The starting design is an 81-residue, three-helix minibinder against a tail assembly chaperone from Actinomyces.

Target sequence: MSDVKPTLTLAALEKMDAASAPAPFTFGIGSRRISFPDPMEMRVEDLEAFAADLESTQSLSGIFRRWLDPEDAEALLERLTARQARVLLTTVQEHYGAFLGDQGEGAASTTA

Starting binder sequence: SLLRRIRNDFNLVLFSIFAVLASLVGEAEEYFQHLARRFRQALREGDRDLARRILRIARGLSEANGVGREEYRELAELLRQ

Structure prediction before any mutation:
Amino acid sequence: MSDVKPTLTLAALEKMDAASAPAPFTFGIGSRRISFPDPMEMRVEDLEAFAADLESTQSLSGIFRRWLDPEDAEALLERLTARQARVLLTTVQEHYGAFLGDQGEGAASTTA
Amino acid sequence: SLLRRIRNDFNLVLFSIFAVLASLVGEAEEYFQHLARRFRQALREGDRDLARRILRIARGLSEANGVGREEYRELAELLRQ
């Protein structure tokens, strides 16, 4: 038994979690492309650390600098109004949320 | 389970992001109520660690915006039970 196939493989676990990983969301400013990494592509421990770090973050700049390349974060903050930031982040959330399996009580939508 | 823990962390990222956005666009009270609902759900499911982490985000939103102070105290008491 220990020398044969395991009862559960990583590949099987990924299948249970449904769906292939989405491409990273990219936002264009001229020729510049700003990638919003998919949090679900992080290792478990890194996602835990990211979630914990954001729990105490109280500014949009703090969120962007922790999630994105700092220079990309600055470019966004220089260009976006508050309304535009809301639209963008809602779109990013919908992009990654569409690839998650059963979320149950719903994605933290824009109304969330 | 591992899948539940991963889902929780993803949702906590979203809660944190949208709490900041709600504060920025003047929707802090509405979002506080959303966090309160998700807190109560976590407690009903027995996931006290998730509940505690949601409450931390709700506290920050409450303090920064002067919203939900009385309800925050009620939620904190529920967590102690």
């Amino acid at each position: 038994m220990s020398d044969v196939k395991p009862t559960l493989t990583l590949a099987a676990l990924e299948k249970m979690d449904a769906a292939s990983a989405p491409a990273p969301f990219t936002f264009g400013i001229g020729s510049r492309r700003i990638s919003f990494p998919d949090p679900m592509e992080m290792r478990v421990e890194d996602l835990e650390a990211f979630a914990a770090d954001l729990e105490s973050t109280q500014s949009l700049s703090g969120i962007f600098r922790r999630w994105l390349d700092p220079e990309d974060a600055e470019a966004l903050l220089e260009r976006l109004t508050a309304r535009q930031a809301r639209v963008l982040l809602t779109t990013v959330q919908e992009h990654y949320g569409a690839f998650l399996g059963d979320q149950g009580e719903g994605a933290a939508s824009t109304t969330a | 389970s591992l899948l539940r823990r991963i889902r929780n962390d993803f949702n906590l990222v979203l809660f944190s992001i949208f709490a900041v956005l709600a504060s920025l666009v003047g929707e802090a009270e509405e979002y506080f109520q959303h966090l309160a609902r998700r807190f109560r759900q976590a407690l009903r499911e027995g996931d006290r660690d998730l509940a505690r982490r949601i409450l931390r985000i709700a506290r920050g939103l409450s303090e920064a915006n002067g919203v939900g102070r009385e309800e925050y105290r009620e939620l904190a008491e529920l967590l102690r039970q």

Helix 1 supplies most of the interface. Its Ile6 and Phe10 rest against target Met40, its Val13 and Ile17 meet a hydrophobic patch formed by target Phe50, Leu54, Ile63 and Trp67, and its Phe18 and Leu21 lie against target Leu89. Binder Arg5, Glu27 and Arg53 form salt bridges with target Glu48, Arg86 and Glu55, respectively. Every structure, gain, loss and neutral effect here is computed rather than measured.

## Mutant 1

With Leu12 to Tyr, Phe18 to Ala and Arg56 to Leu, the binder comes out far behind the start in the prediction. Alanine cannot replace the ring that covers target Leu89, Thr90 and Gln93, whereas binder Leu12 and Arg56 only graze the target. No reliable pose emerges, and the loss cannot be assigned to one mutation.

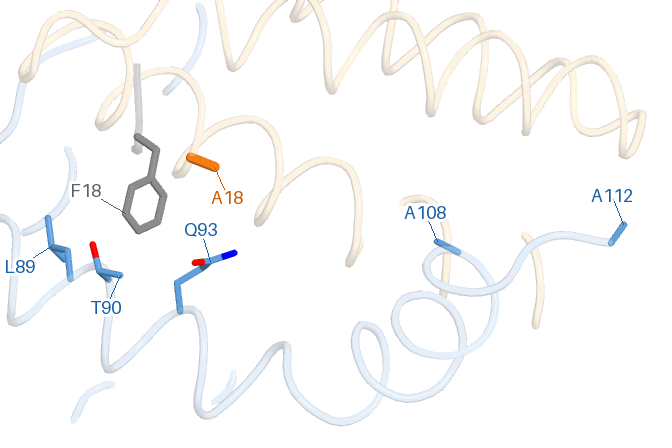
Phe18 to Ala, with the old side chain gray, the new one orange, and target residues including Leu89, Thr90 and Gln93 blue. The close-ups each come from a single predicted structure, whose polar contacts are dashed; the text follows the consensus of the predictions, so the two can differ.

## Mutant 2

Leu12 to Lys alone makes the modelled interface deteriorate sharply. This helix 1 leucine only brushes target Ala51 and Glu55, yet the mutant cannot be placed with confidence. Such marginal contacts do not explain the loss.

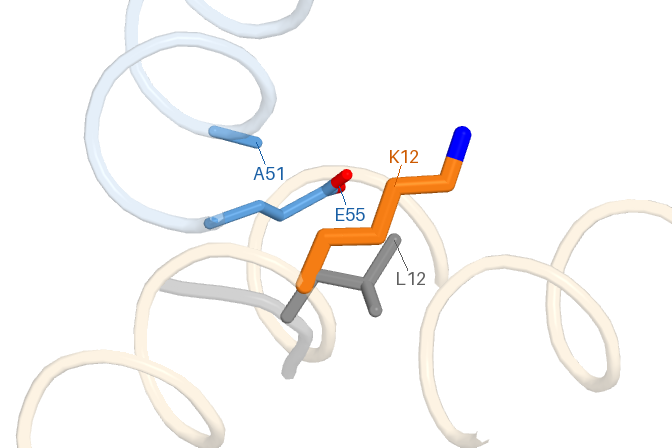
Leu12 to Lys, overlaid on the earlier pose beside target Ala51 and Glu55.

## Mutant 3

Phe10 to Tyr improves the modelled interface and becomes the running best. Both rings sit against target Pro39, Met40 and Leu100. Tyrosine keeps the aromatic packing and adds a hydroxyl that may suit the nearby backbone, though the unchanged contacts leave the cause open.

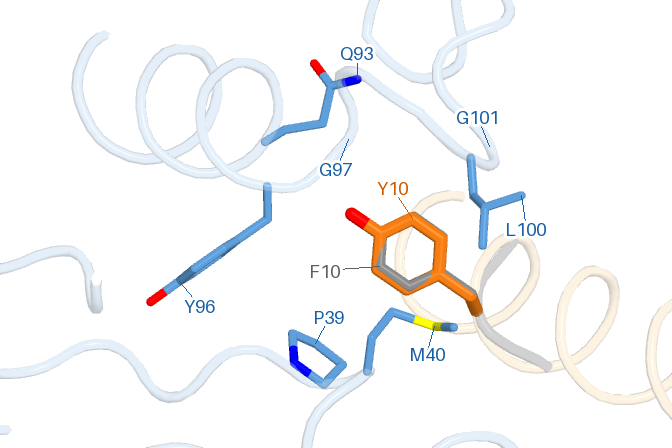
Phe10 to Tyr among target residues including Pro39, Met40, Gly97 and Leu100.

## Mutant 4

Asp9 to Lys is expected to give a much weaker binder than the running best. The helix 1 aspartate lies against target Leu47, Glu48 and Ala51, so a positive charge might seem attractive, but no dependable binding pose results. The long, charged side chain may fit poorly on this partly hydrophobic surface.

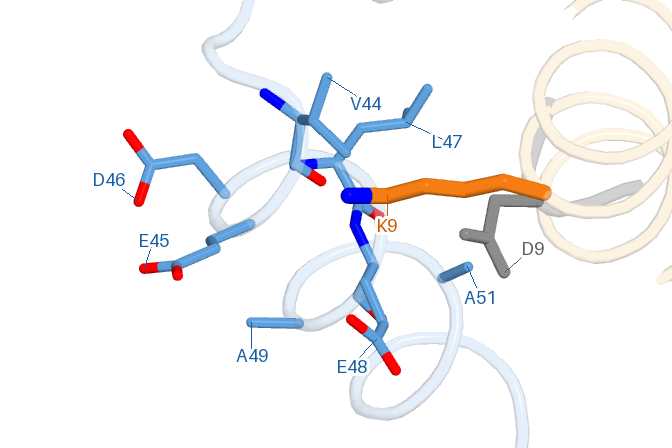
Asp9 to Lys, overlaid on the earlier pose near target Leu47, Glu48 and Ala51.

## Mutant 5

Together, Ile6 to Met, Tyr10 to Asn and Leu21 to Tyr fall far behind in the prediction. In the running best, binder Ile6 and Tyr10 share target Met40, while binder Leu21 meets target Ala85, Arg86 and Leu89. The mutant's placement is uncertain. Losing the ring at position 10 is a plausible cause, but both ends of helix 1 change at once.

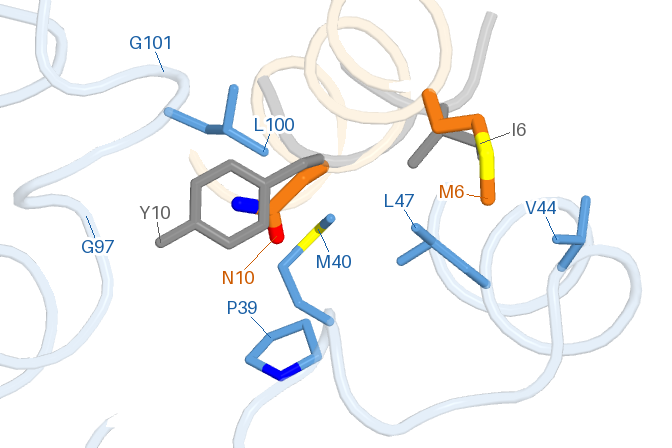
Tyr10 to Asn and Ile6 to Met, overlaid on the earlier pose near target Pro39, Met40 and Val44.

## Mutant 6

The modelled interface deteriorates badly with Ile57 to Ala. The isoleucine reaches from helix 3 to target Glu55, and without it no convincing pose appears. Its bulk may support that contact or the binder's own helical bundle.

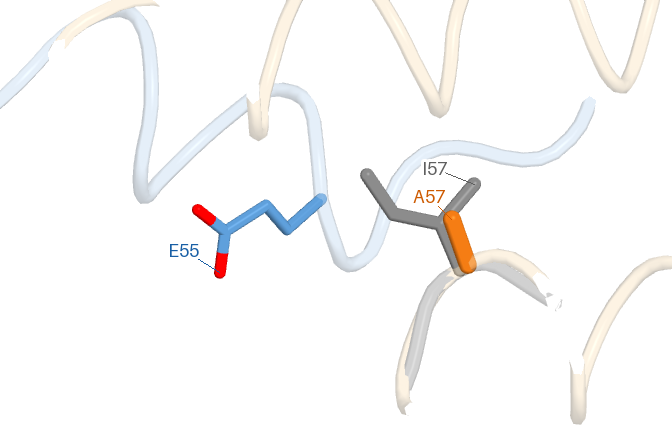
Ile57 to Ala, overlaid on the earlier pose beside target Glu55.

## Mutant 7

Ile6 to Arg comes out far behind in the prediction. Isoleucine offers a nonpolar surface to target Met40 and Val44, and the arginine mutant has no trustworthy pose. Burying a charge against those side chains is probably costly.

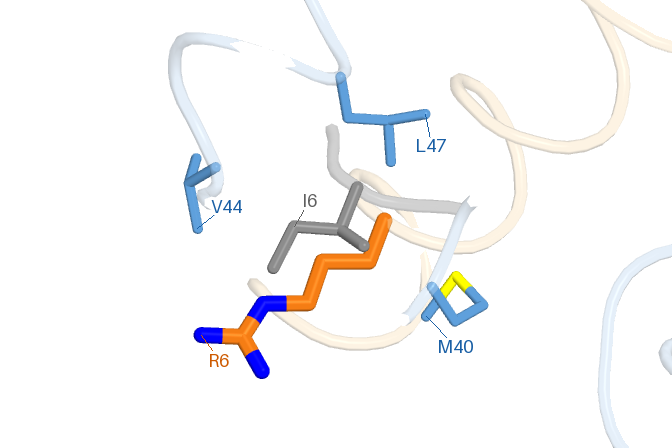
Ile6 to Arg, overlaid on the earlier pose near target Met40, Val44 and Leu47.

## Mutant 8

A much weaker binder is expected from Asp9 to Tyr, Ile17 to Leu and Phe18 to His. Binder Tyr9 keeps the aspartate's neighbours, while Leu17 trades target Leu54 for Gln93. Binder His18 hydrogen-bonds to target Gln93 but leaves target Leu89 and Thr90, and binder Leu14 loses its contact with that glutamine. The new polar contact seems not to repay the lost packing, though the mutations are not separated.

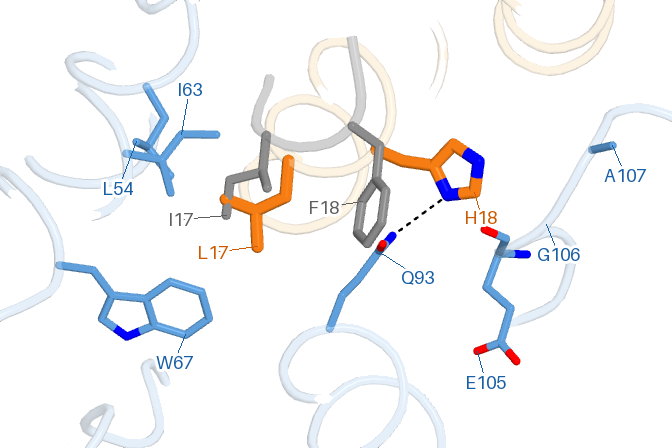
Phe18 to His and Ile17 to Leu near target Leu54, Ile63, Trp67 and Gln93.

## Mutant 9

Phe15 to Tyr, Val25 to Thr and Arg38 to Gln leave the modelled interface about level and are not carried forward. Either ring at position 15 meets target Glu105, and threonine, similar in shape to valine, stays against target Ala82 and Arg86. The salt bridge from binder Arg38 on helix 2 to target Glu105 disappears without evident net cost.

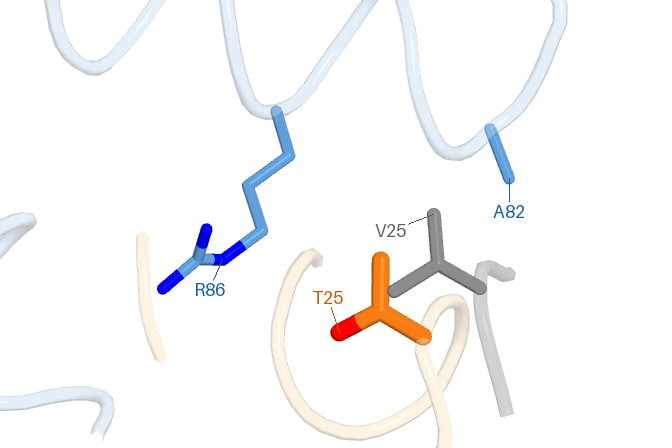
Val25 to Thr beside target Ala82 and Arg86.

## Mutant 10

With Leu24 to Gly, Glu27 to Lys and Arg53 to Trp, the modelled interface deteriorates severely. The mutations remove a side chain touching target Leu60 and the charges that pair with target Arg86 and Glu55, and no reliable pose remains. Repulsion between binder Lys27 and target Arg86 could contribute, as could glycine loosening helix 1.

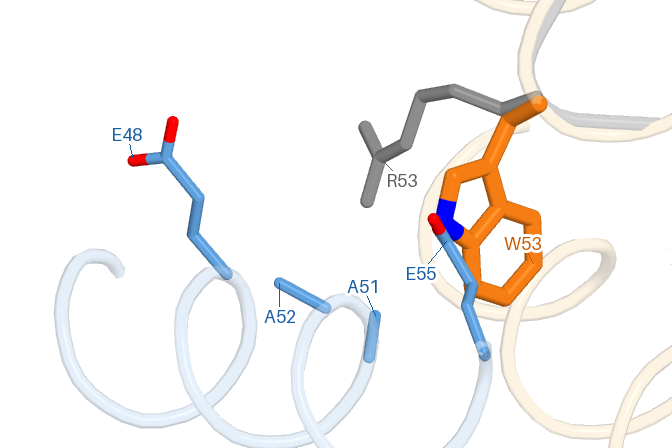
Arg53 to Trp, overlaid on the earlier pose near target Glu48, Ala51, Ala52 and Glu55.

## Mutant 11

Asp9 to Ala comes out ahead in the prediction and joins Tyr10 in the running best. Alanine still touches target Leu47 and Glu48, while binder Leu2 and Val20 pick up target Val44 and Leu60, respectively. Removing a negative charge beside target Glu48 probably helps. Since lysine fares poorly here, as does tyrosine in a combination, being small as well as neutral appears to matter.

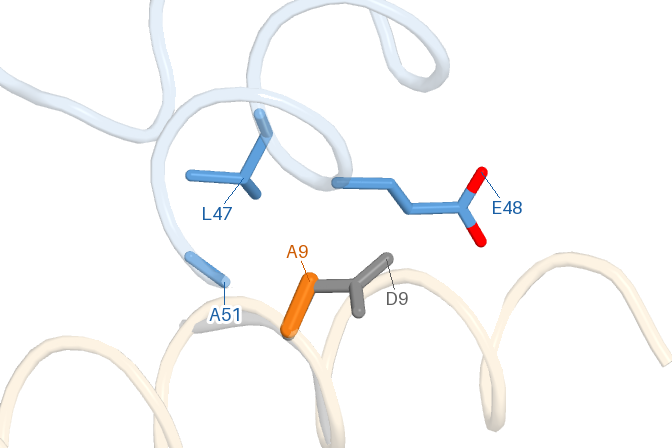
Asp9 to Ala beside target Leu47, Glu48 and Ala51.

## Mutant 12

Leu14 to Trp, Leu21 to Val and His34 to Tyr are expected to make a stronger binder, and all three enter the running best. Where binder Leu14 meets target Gln93 and Glu105, tryptophan reaches target Trp67, Val92 and Gln93. Binder Val21 keeps target Arg86 but gives up Ala85 and Leu89, and position 34 loses its hydrogen bond to target Glu105.

The pose shifts, bringing binder Ile17 onto target Leu89 and taking binder Val20 off target Leu60. The large indole reaching hydrophobic residues is an appealing explanation, but no mutant tests it alone.

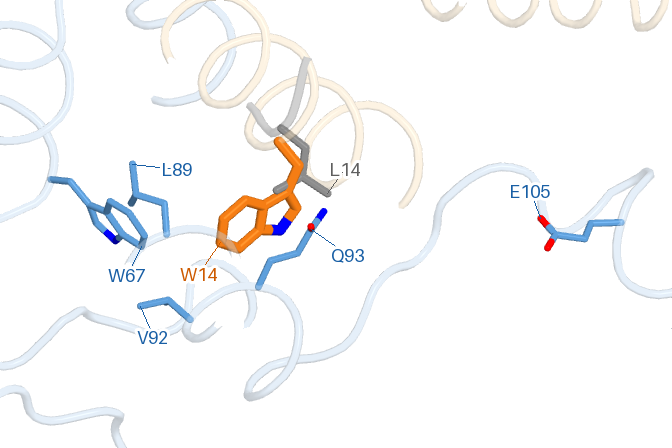
Leu14 to Trp among target residues including Trp67, Val92 and Gln93.

## Mutant 13

The prediction is essentially unchanged by Tyr10 to Leu, Arg56 to Tyr and Gly60 to Tyr, so the running best stands. Leucine retains target Pro39 and Met40 but lacks the hydrogen bond that binder Tyr10 now makes to the backbone of target Gly97. On helix 3, Tyr56 replaces a salt bridge to target Glu55 with packing, and Tyr60 settles against target Gln58. Gains and losses may cancel.

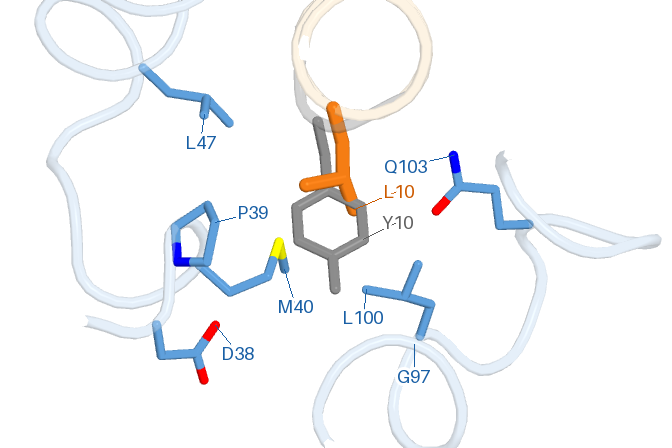
Tyr10 to Leu near target Pro39, Met40, Gly97 and Leu100.

## Mutant 14

Ser1 to Asp, Tyr34 to Phe and Arg38 to Gln come out roughly even in the prediction and are not kept. Binder Asp1 and Gln38 make no lasting target contact, while Phe34 meets target Glu105 and Ala107. Binder Arg37 gains a salt bridge to target Glu105, perhaps offset by binder Glu45 approaching the like-charged target Asp102.

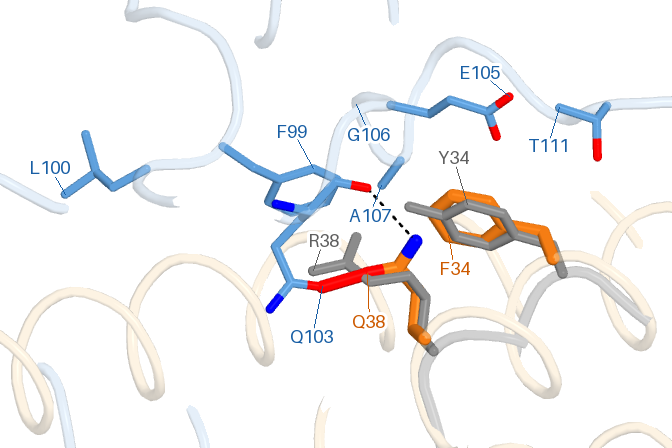
Tyr34 to Phe and Arg38 to Gln near target Leu100, Glu105 and Ala107.

## Mutant 15

Arg5 to Asn, Phe18 to Asn and Val20 to Met yield what is expected to be a weaker binder. Position 5 loses its salt bridge to target Glu48, and position 18 exchanges packing across target Leu89, Thr90 and Gln93 for a hydrogen bond to that glutamine. Methionine keeps valine's contacts with target Gln58, Ser59 and Ile63, making the other two mutations likelier causes.

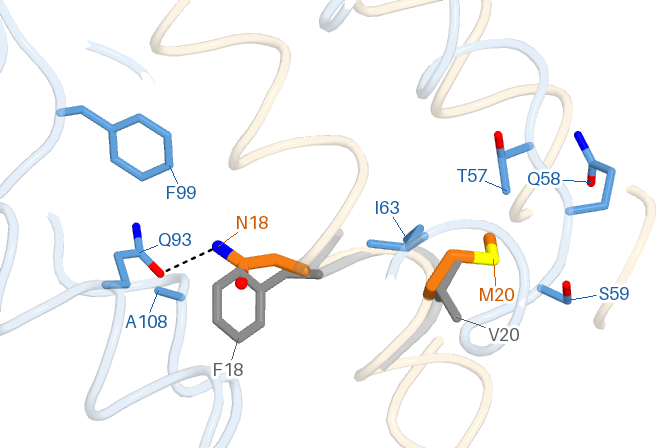
Val20 to Met and Phe18 to Asn near target Gln58, Ser59, Ile63 and Gln93.

## Mutant 16

Combining Leu12 to Phe, Ser16 to Gly and Val25 to Glu puts the mutant far behind in the prediction. Binder Phe12 rests on target Ala51, and Glu25 gains a salt bridge to target Arg86 while leaving target Ala82. Glycine loses serine's contact with target Leu54 and may destabilize the middle of helix 1, although its share of the loss is unknown.

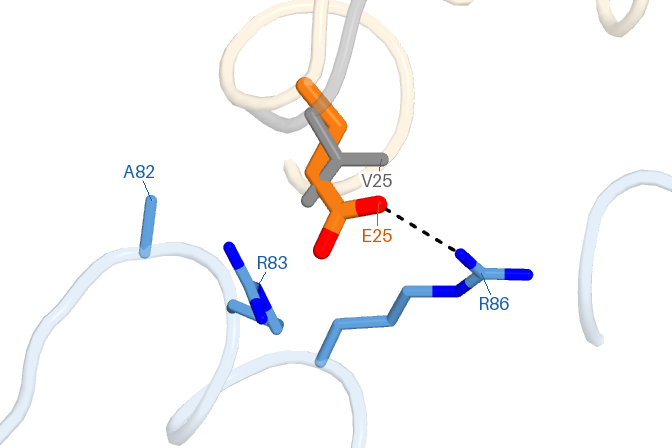
Val25 to Glu beside target Ala82, Arg83 and Arg86.

## Mutant 17

After Ile17 to Phe, Val21 to Trp and Arg38 to Tyr, the modelled interface deteriorates greatly. Binder Phe17 adds target Phe50, and binder Trp21 adds target Leu60, Ala85 and Leu89, but binder Val25 loses target Ala82. Position 38 stays peripheral. The broader contacts do not explain the result; the two larger rings may keep helix 1 from seating well.

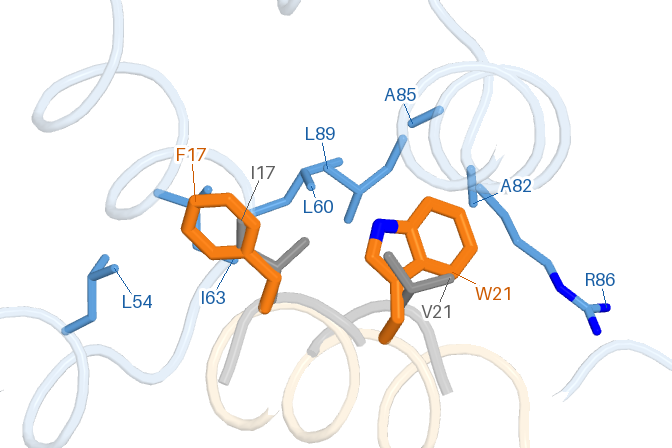
Ile17 to Phe and Val21 to Trp near target Leu54, Leu60, Ile63, Arg86 and Leu89.

## Mutant 18

Asn11 to His, Leu12 to Phe and Glu27 to Asp come out behind in the prediction. Position 11 trades contact with target Phe99 and a backbone hydrogen bond to target Leu100 for hydrogen bonds to target Asp102 and Glu105. Binder Asp27 preserves the salt bridge to target Arg86. Binder Phe12 lies against target Ala51 and Glu55 while binder Arg53 and Ile57 lose their packing on that glutamate, suggesting that the ring displaces helix 3.

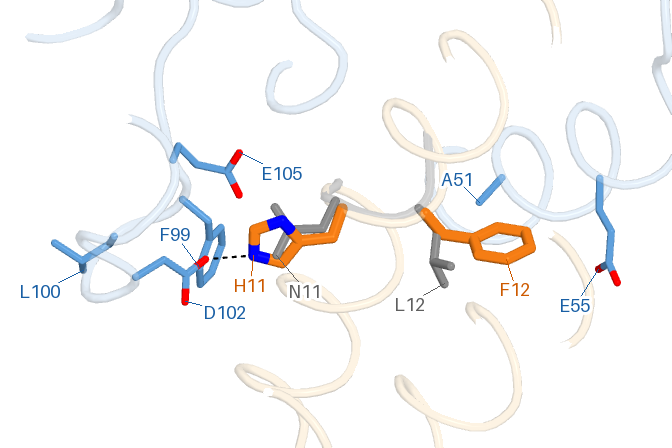
Asn11 to His and Leu12 to Phe near target Glu55, Phe99, Leu100, Asp102 and Glu105.

## The overall best and what the target favors

Mutant 12 is the overall best and is expected to be a much stronger binder than the start. It carries Asp9 to Ala, Phe10 to Tyr, Leu14 to Trp, Leu21 to Val and His34 to Tyr.

Final binder sequence: SLLRRIRNAYNLVWFSIFAVVASLVGEAEEYFQYLARRFRQALREGDRDLARRILRIARGLSEANGVGREEYRELAELLRQ

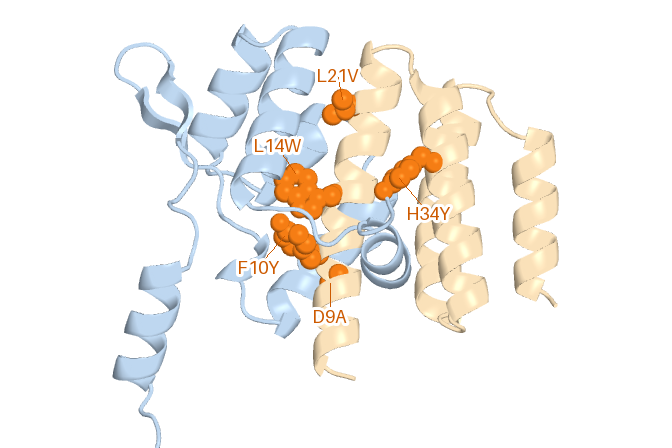
The whole final complex, with the target pale blue, the binder pale orange, and side chains that differ from the start as orange spheres.

The predictions favor a largely hydrophobic face on helix 1, sized to fit each site. Single mutations give the clearest evidence, supporting nonpolar Ile6 against target Met40 and Val44, small, neutral Ala9 beside target Glu48, and Tyr10 against target Pro39 and Met40. They also favor keeping binder Leu12 and Ile57, despite their sparse contacts.

Combined mutations point less firmly to binder Trp14 near target Trp67 and Val92, aliphatic residues at binder positions 17 and 21, and binder Phe18 over target Leu89 and Thr90. Around this core, they favor retaining the salt bridges from binder Arg5, Glu27 and Arg53 to target Glu48, Arg86 and Glu55. Contacts from helix 2 to target Glu105 appear dispensable.

The predictions disfavor long, positively charged side chains at binder positions 6, 9 and 12, and alanine at 57. They also disfavor combinations that put glycine into helix 1, a small or polar residue at 18, an aromatic ring at 12, or large rings at both 17 and 21, even when those combinations add contacts.